Interviewer: What is the target, and where is its site?

Designer: It is a GNAT-family acetyltransferase from an unclassified Streptomyces, possibly just one domain. The site is a largely hydrophobic helix face and a neighbouring strand.

Interviewer: The target sequence is: MAASAQRRGIGRSLTTALIDDARAAGIEVLTLDARGDNTHALALYRSLGFVEYGRLPDFVAVGERRYDKVFYMVDFRRQG

The starting nanobody, numbered sequentially along its chain, is: QVQLQESGGGLVQAGGSLRLSCAASGSISGLLSLGWYRQAPGKQRELLASINLNGSEIYADSVKDRFTISRDNAKNTVYLQINSLKPEDTAVYYCNSNRLESRSRLKTYWGQGTQVTVSS

Backbone model:
Amino acid sequence: MAASAQRRGIGRSLTTALIDDARAAGIEVLTLDARGDNTHALALYRSLGFVEYGRLPDFVAVGERRYDKVFYMVDFRRQG
Amino acid sequence: QVQLQESGGGLVQAGGSLRLSCAASGSISGLLSLGWYRQAPGKQRELLASINLNGSEIYADSVKDRFTISRDNAKNTVYLQINSLKPEDTAVYYCNSNRLESRSRLKTYWGQGTQVTVSS
């Protein structure tokens, strides 16, 4: 419980710092992709304003297993 | 496009110290951060520390009094000094980077990992 909550806080801090760096570099739309089963990271991204804009079903092969590849973005140009 | 090579792991007695190194090479001009994670068998991978482009450091509360991240810009190398080691610190330690690719894509790169084993 406590370790899990702590990990979420540090991950949020890192992701926030990366967003700040991207904005400082003049990026207006920041994108990323992730495996669809990475639910904790995807939830964190959504809480920071990212939205899913694409998904490739069963795109990632790891041995015999298949996973979605999901594409997220945040558009800093939007006012609200 | 970014290669990360970890070194410095090994067997150490409880209370001891190690200095882990991660050399970054390839297309490194867009790196926003370098950091360290660890994963013990059967556990989730956990973020320990990260250093961003401007030198800001982030630490997990569980290790902030014992671990120190630093960077040598001339060598494109990041270090993790890990002190007062305990058996529960036994894990594979991974170097990680986040790079801003052209067209505004944030991409994560991983090293192969270095084993740290702490004997009681």
């Amino acid at each position: 419980m406590a370790a899990s909550a702590q990990r979420r806080g540090i991950g949020r801090s890192l992701t926030t710092a990366l967003i700040d760096d991207a904005r400082a570099a003049g990026i207006e739309v920041l994108t990323l992709d992730a495996r669809g089963d990475n639910t904790h990271a995807l939830a964190l991204y959504r809480s920071l304003g990212f939205v899913e804009y694409g998904r490739l079903p069963d795109f990632v092969a790891v041995g015999e297993r298949r996973y979605d590849k999901v594409f997220y973005m945040v558009d800093f140009r939007r006012q609200g | 496009q970014v290669q990360l090579q970890e070194s410095g792991g090994g067997l150490v007695q409880a209370g001891g110290s190690l200095r882990l190194s991660c050399a970054a090479s390839g297309s490194i001009s867009g790196l926003l951060s370098l950091g360290w994670y660890r994963q013990a068998p059967g556990k989730q991978r956990e973020l320990l520390a990260s250093i961003n482009l401007n030198g800001s450091e982030i630490y997990a509360d569980s290790v902030k009094d014992r671990f120190t991240i630093s960077r040598d810009n001339a060598k494109n190398t990041v270090y993790l000094q890990i002190n007062s080691l305990k058996p529960e610190d036994t894990a594979v330690y991974y170097c990680n980077s986040n790079r801003l690719e052209s067209r505004s894509r944030l991409k994560t790169y991983w090293g192969q990992g270095t084993q740290v084993t702490v004997s009681s």

How should I read the outcomes?

Designer: All structures and binding effects here are computed predictions, not measurements. Each trial is compared with the template, the best design so far.

Interviewer: Is p.Ile58Ser/p.Leu106Arg worth pursuing for binding?

Designer: No, predicted binding is far worse, with no reliable pose. In the template, CDR2's Ile58 rests against target Ile10, Ser13 and Leu14, and CDR3's Leu106 against target Leu18. Polar replacements probably suit this greasy surface poorly.

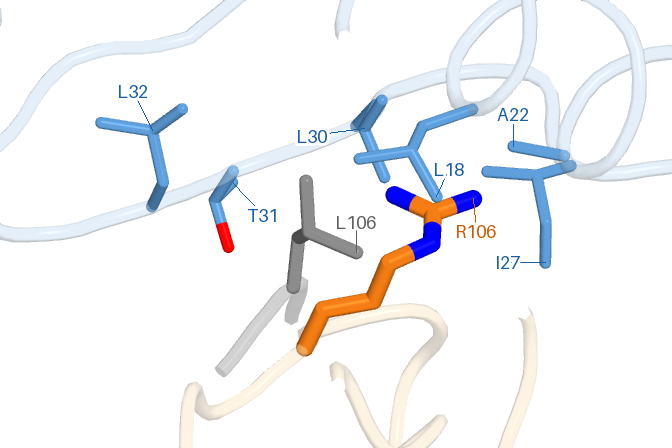
p.Leu106Arg overlaid on the template's pose near target Leu18 and Thr31, with the old side chain gray, the new orange and target residues blue. Here and below, any dashes link polar atoms that lie close in one sampled model; the text goes by what most predictions agree on, which may be fewer bonds.

Interviewer: Could p.Ser33Tyr/p.Asn98Asp cost the binder some grip?

Designer: Yes, the modelled grip loosens greatly, and placement becomes uncertain. CDR1's Ser33 grazes target Leu14 and Leu18, while CDR3's Asn98 lies against that same Leu18. Either added bulk or a charge beside these leucines could be responsible.

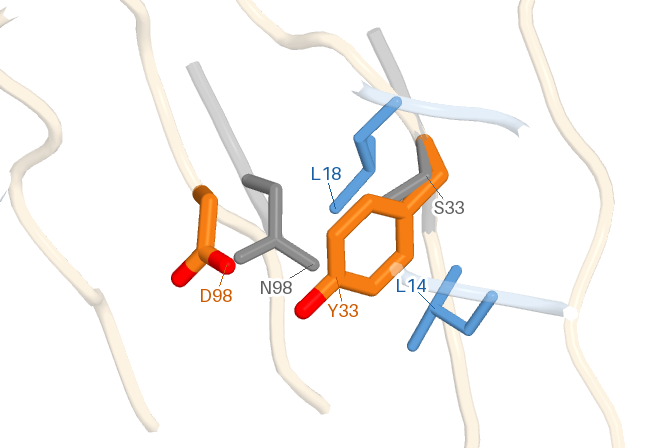
p.Ser33Tyr/p.Asn98Asp overlaid on the template's pose by target Leu14 and Leu18.

Interviewer: What does p.Arg103Ser/p.Arg105Tyr do to affinity?

Designer: It sharply reduces predicted affinity, leaving no dependable pose. In CDR3, Arg103 only brushes target Thr31, but Arg105 forms a salt bridge with target Asp33, despite the like charge of target Lys69 nearby. Tyrosine cannot supply that bridge, which may explain the loss.

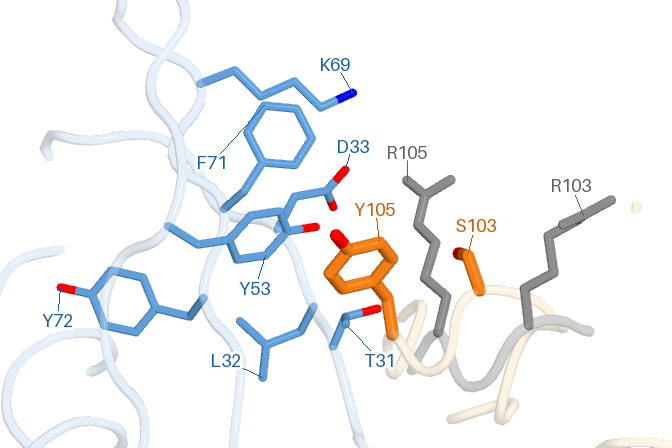
p.Arg103Ser/p.Arg105Tyr overlaid on the template's pose near target Thr31, Asp33 and Lys69.

Interviewer: What does p.Ser33Phe/p.Leu106Trp do to the strength of the complex?

Designer: It weakens the modelled complex greatly, and the arrangement is unclear. Both binder positions face target Leu18, and Leu106 also makes a backbone hydrogen bond with target Thr31. The rings are hydrophobic but may be too large.

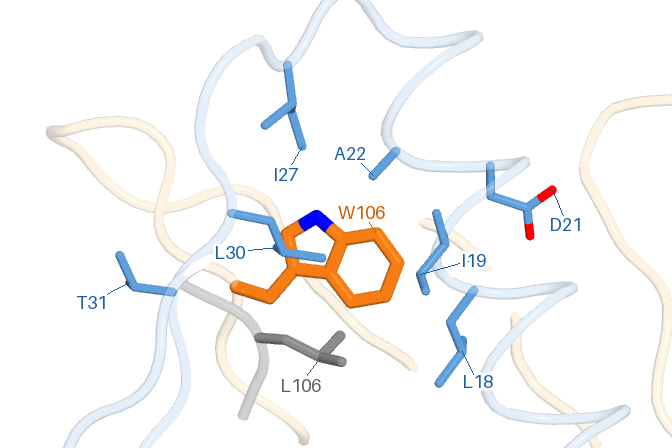
p.Leu106Trp near target Leu18, Ala22 and Leu30.

Interviewer: If p.Asn52Tyr/p.Ser104Thr were made, would it lose grip?

Designer: Yes, its predicted grip would loosen markedly, with no trustworthy pose. CDR2's Asn52 skims target Asp21. CDR3's Ser104 touches target Ile27 and bonds backbone to backbone with target Thr31. Threonine's branch might crowd that pairing, or the tyrosine might not fit.

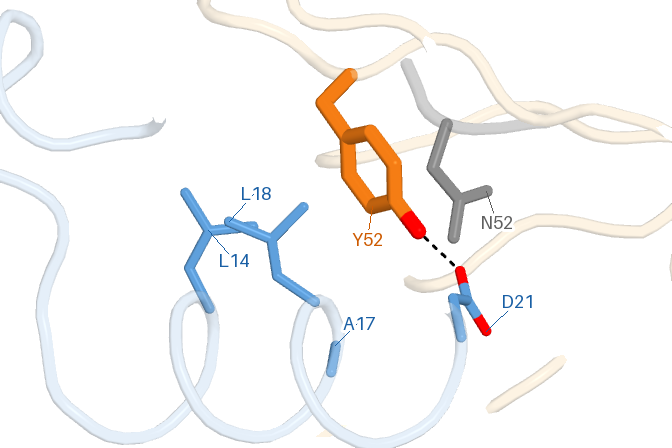
p.Asn52Tyr near target Ala17 and Asp21.

Interviewer: With p.Ile58Leu/p.Ser104Arg, would the complex be more or less stable?

Designer: Much less stable, by prediction, and the binder finds no settled position. Leucine reshapes the side chain facing the target's helix, while arginine adds length and charge beside its strand. Either could disturb the fit.

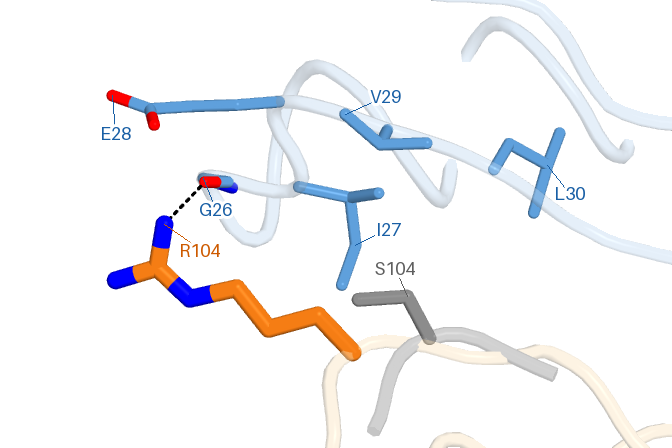
p.Ser104Arg near target Ile27, Glu28 and Val29.

Interviewer: Is p.Ser50Thr/p.Arg103Trp worth pursuing?

Designer: No, it is predicted to bind worse. CDR2's Thr50 meets target Leu14 more fully than serine does, but the binder's Ile58 loses that leucine, so one contact seems to displace another. Binder Trp103, like arginine, hardly reaches target Thr31.

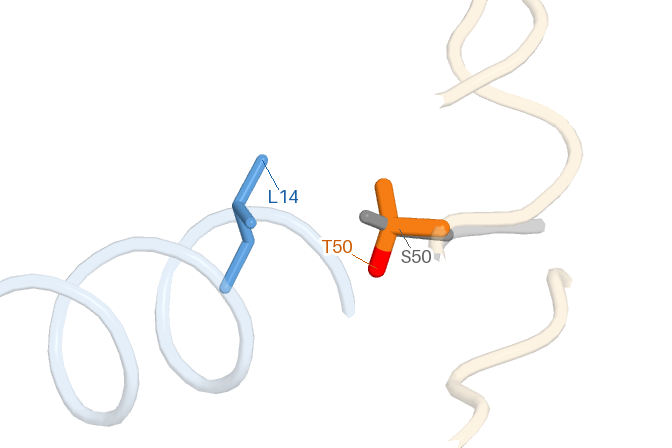
p.Ser50Thr beside target Leu14.

Interviewer: Could p.Asn52Gln/p.Tyr59Val cost some grip?

Designer: No, the predicted grip tightens, and this becomes the template. Binder Gln52 settles against target Ala17, where asparagine only skimmed target Asp21. CDR2's Val59, like the tyrosine, has minimal contact with target Ile10. The alanine contact plausibly helps, though neither substitution is tested alone.

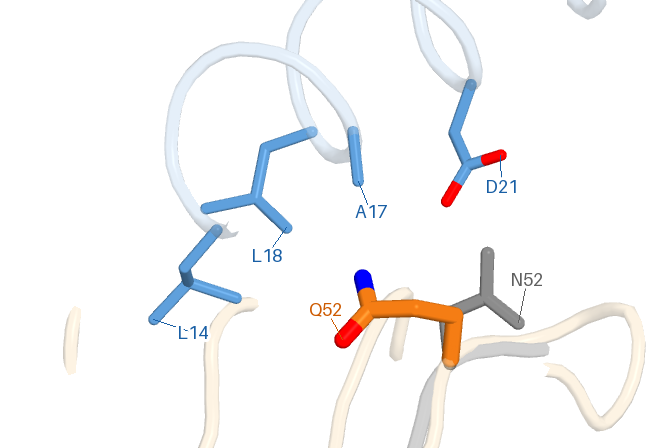
p.Asn52Gln near target Ala17 and Asp21.

Interviewer: What does p.Leu32Arg/p.Leu106Tyr do to affinity?

Designer: It greatly reduces computed affinity, and the pose shifts. In CDR1, Leu32 lies against target Leu18 and Asp21; arginine gives up the leucine and forms a salt bridge with the aspartate. Binder Tyr106 touches target Leu18 and Leu30 and hydrogen-bonds to Asp21 and the Leu18 backbone, but loses the backbone bond to target Thr31. The new polar contacts apparently cannot replace the original fit.

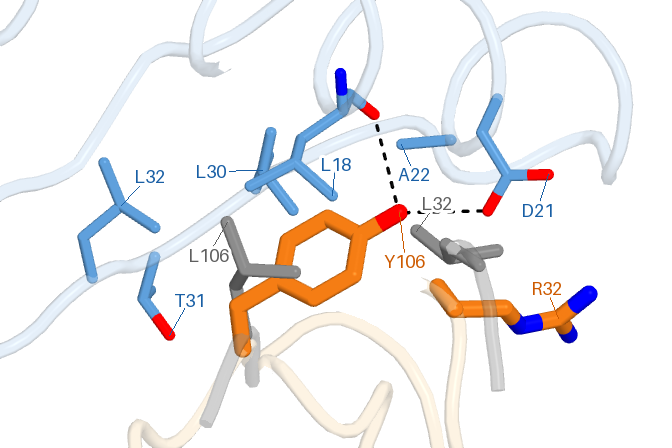
p.Leu32Arg/p.Leu106Tyr near target Leu18, Asp21 and Leu30.

Interviewer: What does p.Val59Ile/p.Leu100Met do to the complex's strength?

Designer: It weakens it severely in the prediction, with the pose in doubt. Binder Val59 is peripheral, while CDR3's Leu100 leans on target Ile27. Both substitutions are conservative, and the contacts don't explain so large a drop.

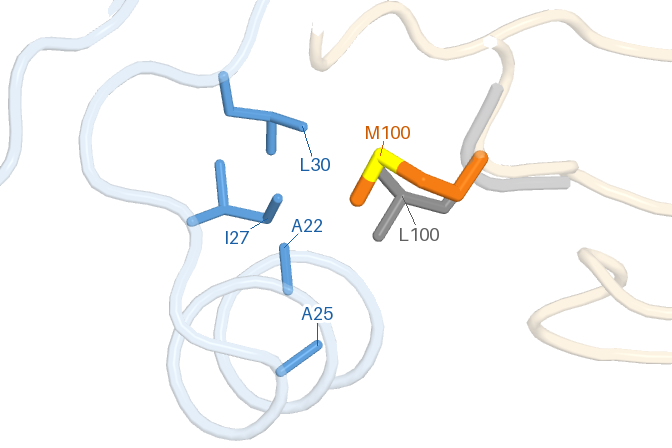
p.Leu100Met overlaid on the template's pose near target Ala22 and Ile27.

Interviewer: Would p.Leu100Pro/p.Leu106Ile lose grip?

Designer: Yes, a great deal in the model, which cannot place it reliably. These binder leucines cover target Ile27 and Leu18 respectively. Proline constrains the loop and isoleucine branches closer to the backbone, so hydrophobicity alone seems insufficient.

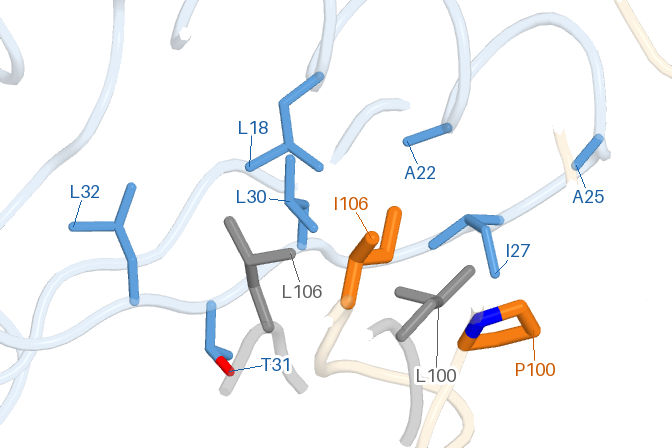
p.Leu100Pro/p.Leu106Ile near target Leu18, Ile27 and Thr31.

Interviewer: Would p.Leu53Phe/p.Ser104Pro make the complex more or less stable?

Designer: Far less stable, as computed, with no convincing pose. CDR2's Leu53 only grazes target Asp21. Binder Ser104 pairs with the backbone of target Thr31, and proline, rigid and lacking an amide hydrogen, could disrupt that pairing.

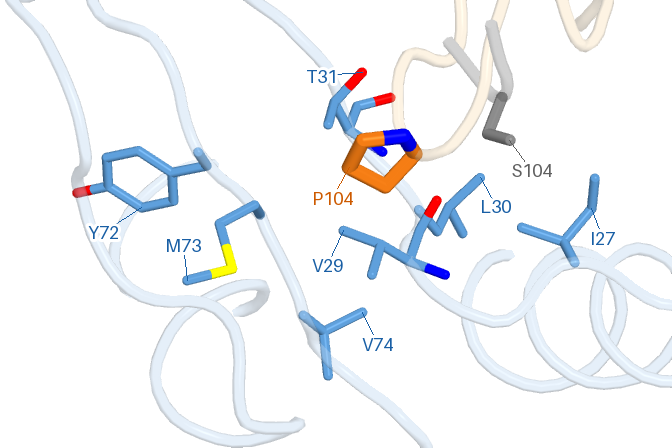
p.Ser104Pro overlaid on the template's pose near target Val29 and Thr31.

Interviewer: Is p.Leu32Phe/p.Leu100Arg worth pursuing?

Designer: No, predicted binding is much worse, and the docking is uncertain. Phenylalanine enlarges the binder residue against target Leu18 and Asp21, and arginine brings charge toward hydrophobic target Ile27. Crowding or a poorly solvated charge could be the cause.

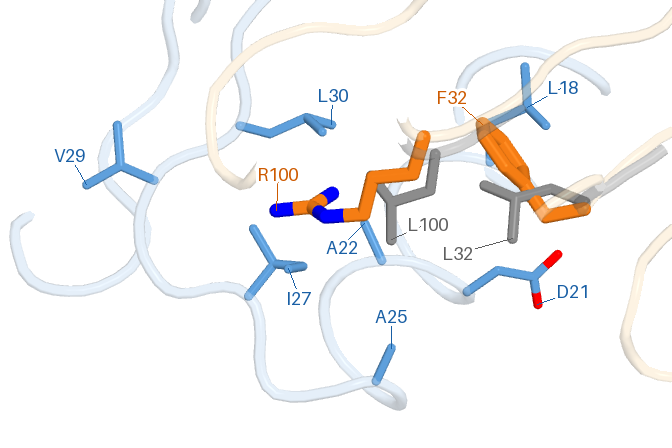
p.Leu32Phe/p.Leu100Arg overlaid on the template's pose near target Leu18, Asp21 and Ile27.

Interviewer: Could p.Ser33Ala/p.Ser104Leu cost some grip?

Designer: Yes, the modelled grip loosens drastically, without a credible pose. Alanine merely removes a hydroxyl near target Leu14 and Leu18. Leucine adds bulk where the binder's backbone meets target Thr31, making it the likelier cause, though that is unproven.

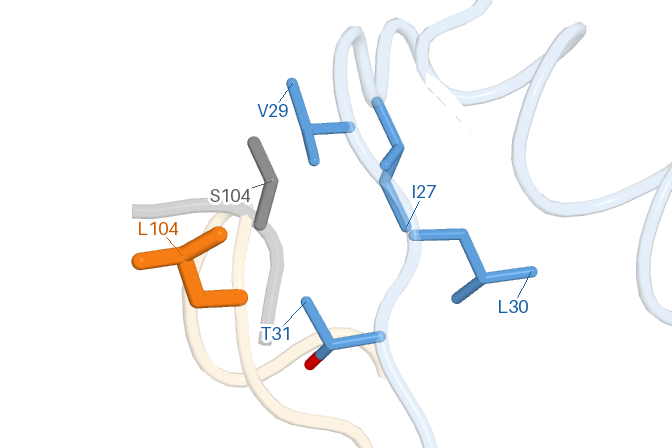
p.Ser104Leu near target Val29 and Thr31.

Interviewer: What does p.Gln52His/p.Leu100Val do to affinity?

Designer: It reduces predicted affinity. Binder His52 keeps target Ala17, adds Leu18 and hydrogen-bonds to Asp21, while binder Val100 retains target Ile27. The binder's Leu53 also engages target Asp21, and its Leu32 reaches target Ala22. However, binder Leu32 and Leu106 both leave target Leu18, and Arg105 loses its bridge to target Asp33. Those losses seem to outweigh the gains.

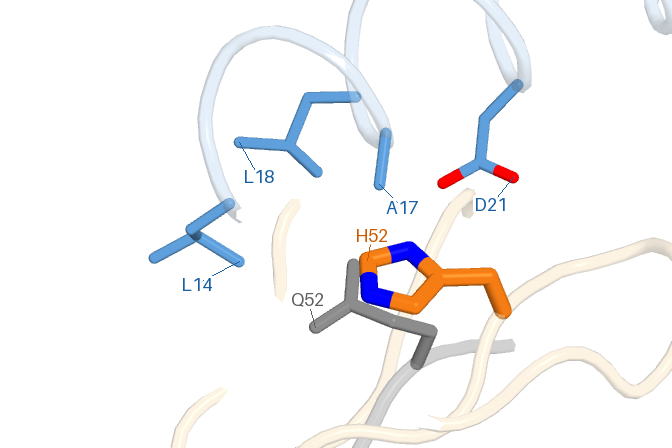
p.Gln52His near target Ala17, Leu18 and Asp21.

Interviewer: What does p.Gln52Val/p.Ser104Gly do to the complex's strength?

Designer: It greatly strengthens the predicted complex, and this becomes the template. Binder Val52 keeps the contact with target Ala17, Gly104 keeps the backbone bond with target Thr31, and Ser50 now rests against target Leu14. Compact, nonpolar valine suits an alanine partner, and glycine may let the loop sit more comfortably, but their contributions cannot be separated.

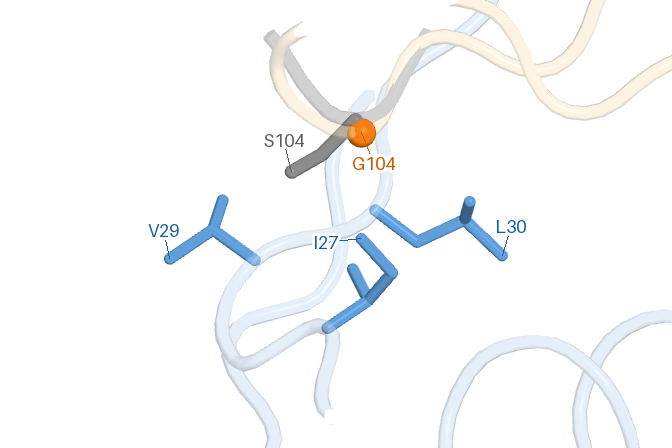
p.Ser104Gly near target Ile27, Val29 and Leu30.

Interviewer: Would p.Leu100Lys/p.Arg105Gln lose grip?

Designer: Yes, its predicted grip would loosen considerably. Binder Leu100 now spans target Ala22 and Ile27, whereas lysine keeps only Ile27. Binder Gln105 touches target Thr31 but forfeits the salt bridge to Asp33, and binder Leu32 slips off target Asp21. Both hydrophobic cover and charge pairing appear to suffer.

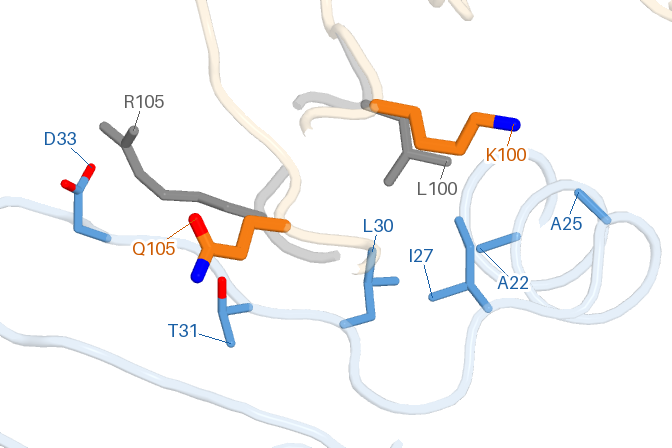
p.Leu100Lys/p.Arg105Gln near target Ala22, Ile27 and Asp33.

Interviewer: With p.Ser33Ile/p.Gly104Val, would the complex be more or less stable?

Designer: Far less stable in the prediction, and the pose is unresolved. Branched side chains replace small ones beside target Leu14 and Leu18 and at the backbone pairing with target Thr31. Either spot may lack room.

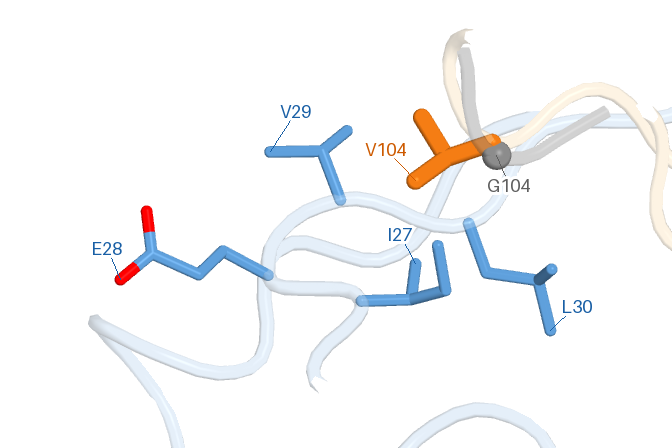
p.Gly104Val overlaid on the template's pose near target Ile27 and Val29.

Interviewer: Which design is best overall?

Designer: The one carrying p.Asn52Val/p.Tyr59Val/p.Ser104Gly. It is predicted to bind far better than the start, with a confidently modelled interface.

Its sequence is: QVQLQESGGGLVQAGGSLRLSCAASGSISGLLSLGWYRQAPGKQRELLASIVLNGSEIVADSVKDRFTISRDNAKNTVYLQINSLKPEDTAVYYCNSNRLESRGRLKTYWGQGTQVTVSS

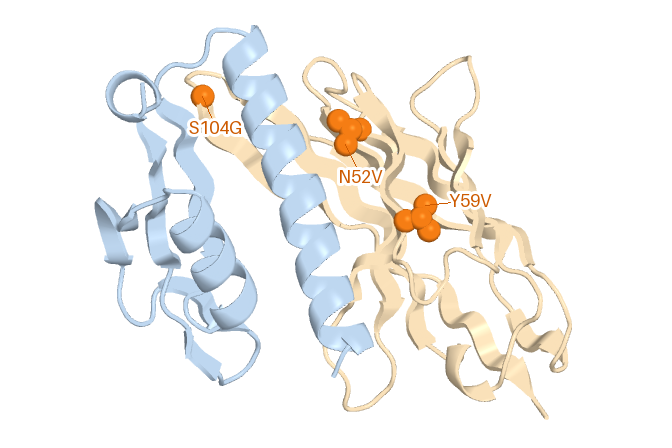
The whole final complex, with the target pale blue, the binder pale orange and side chains that differ from the start as orange spheres.

Interviewer: What does this target want from a binder?

Designer: The predictions favor closely fitted, mostly aliphatic cover for its helix. The binder's framework Leu47, with Ser50 and Ile58, covers the patch around target Ile10 and Leu14, and Val52 meets target Ala17. Binder Leu32, Asn98 and Leu106 surround target Leu18, while Leu100 spans target Ala22 and Ile27. Along the strand, they favor backbone bonds from binder Gly104 and Leu106 to target Thr31, and a positive Arg105 opposite target Asp33.

Substitutions always come in pairs here, so single-position lessons are inferences. Still, the predictions favor keeping binder Ser33, Ile58 and the leucines at 32, 100 and 106. They argue against anything larger than serine at binder position 104, and against gaining polar bonds to target Asp21 at the expense of the Leu18 contacts or the links to the strand.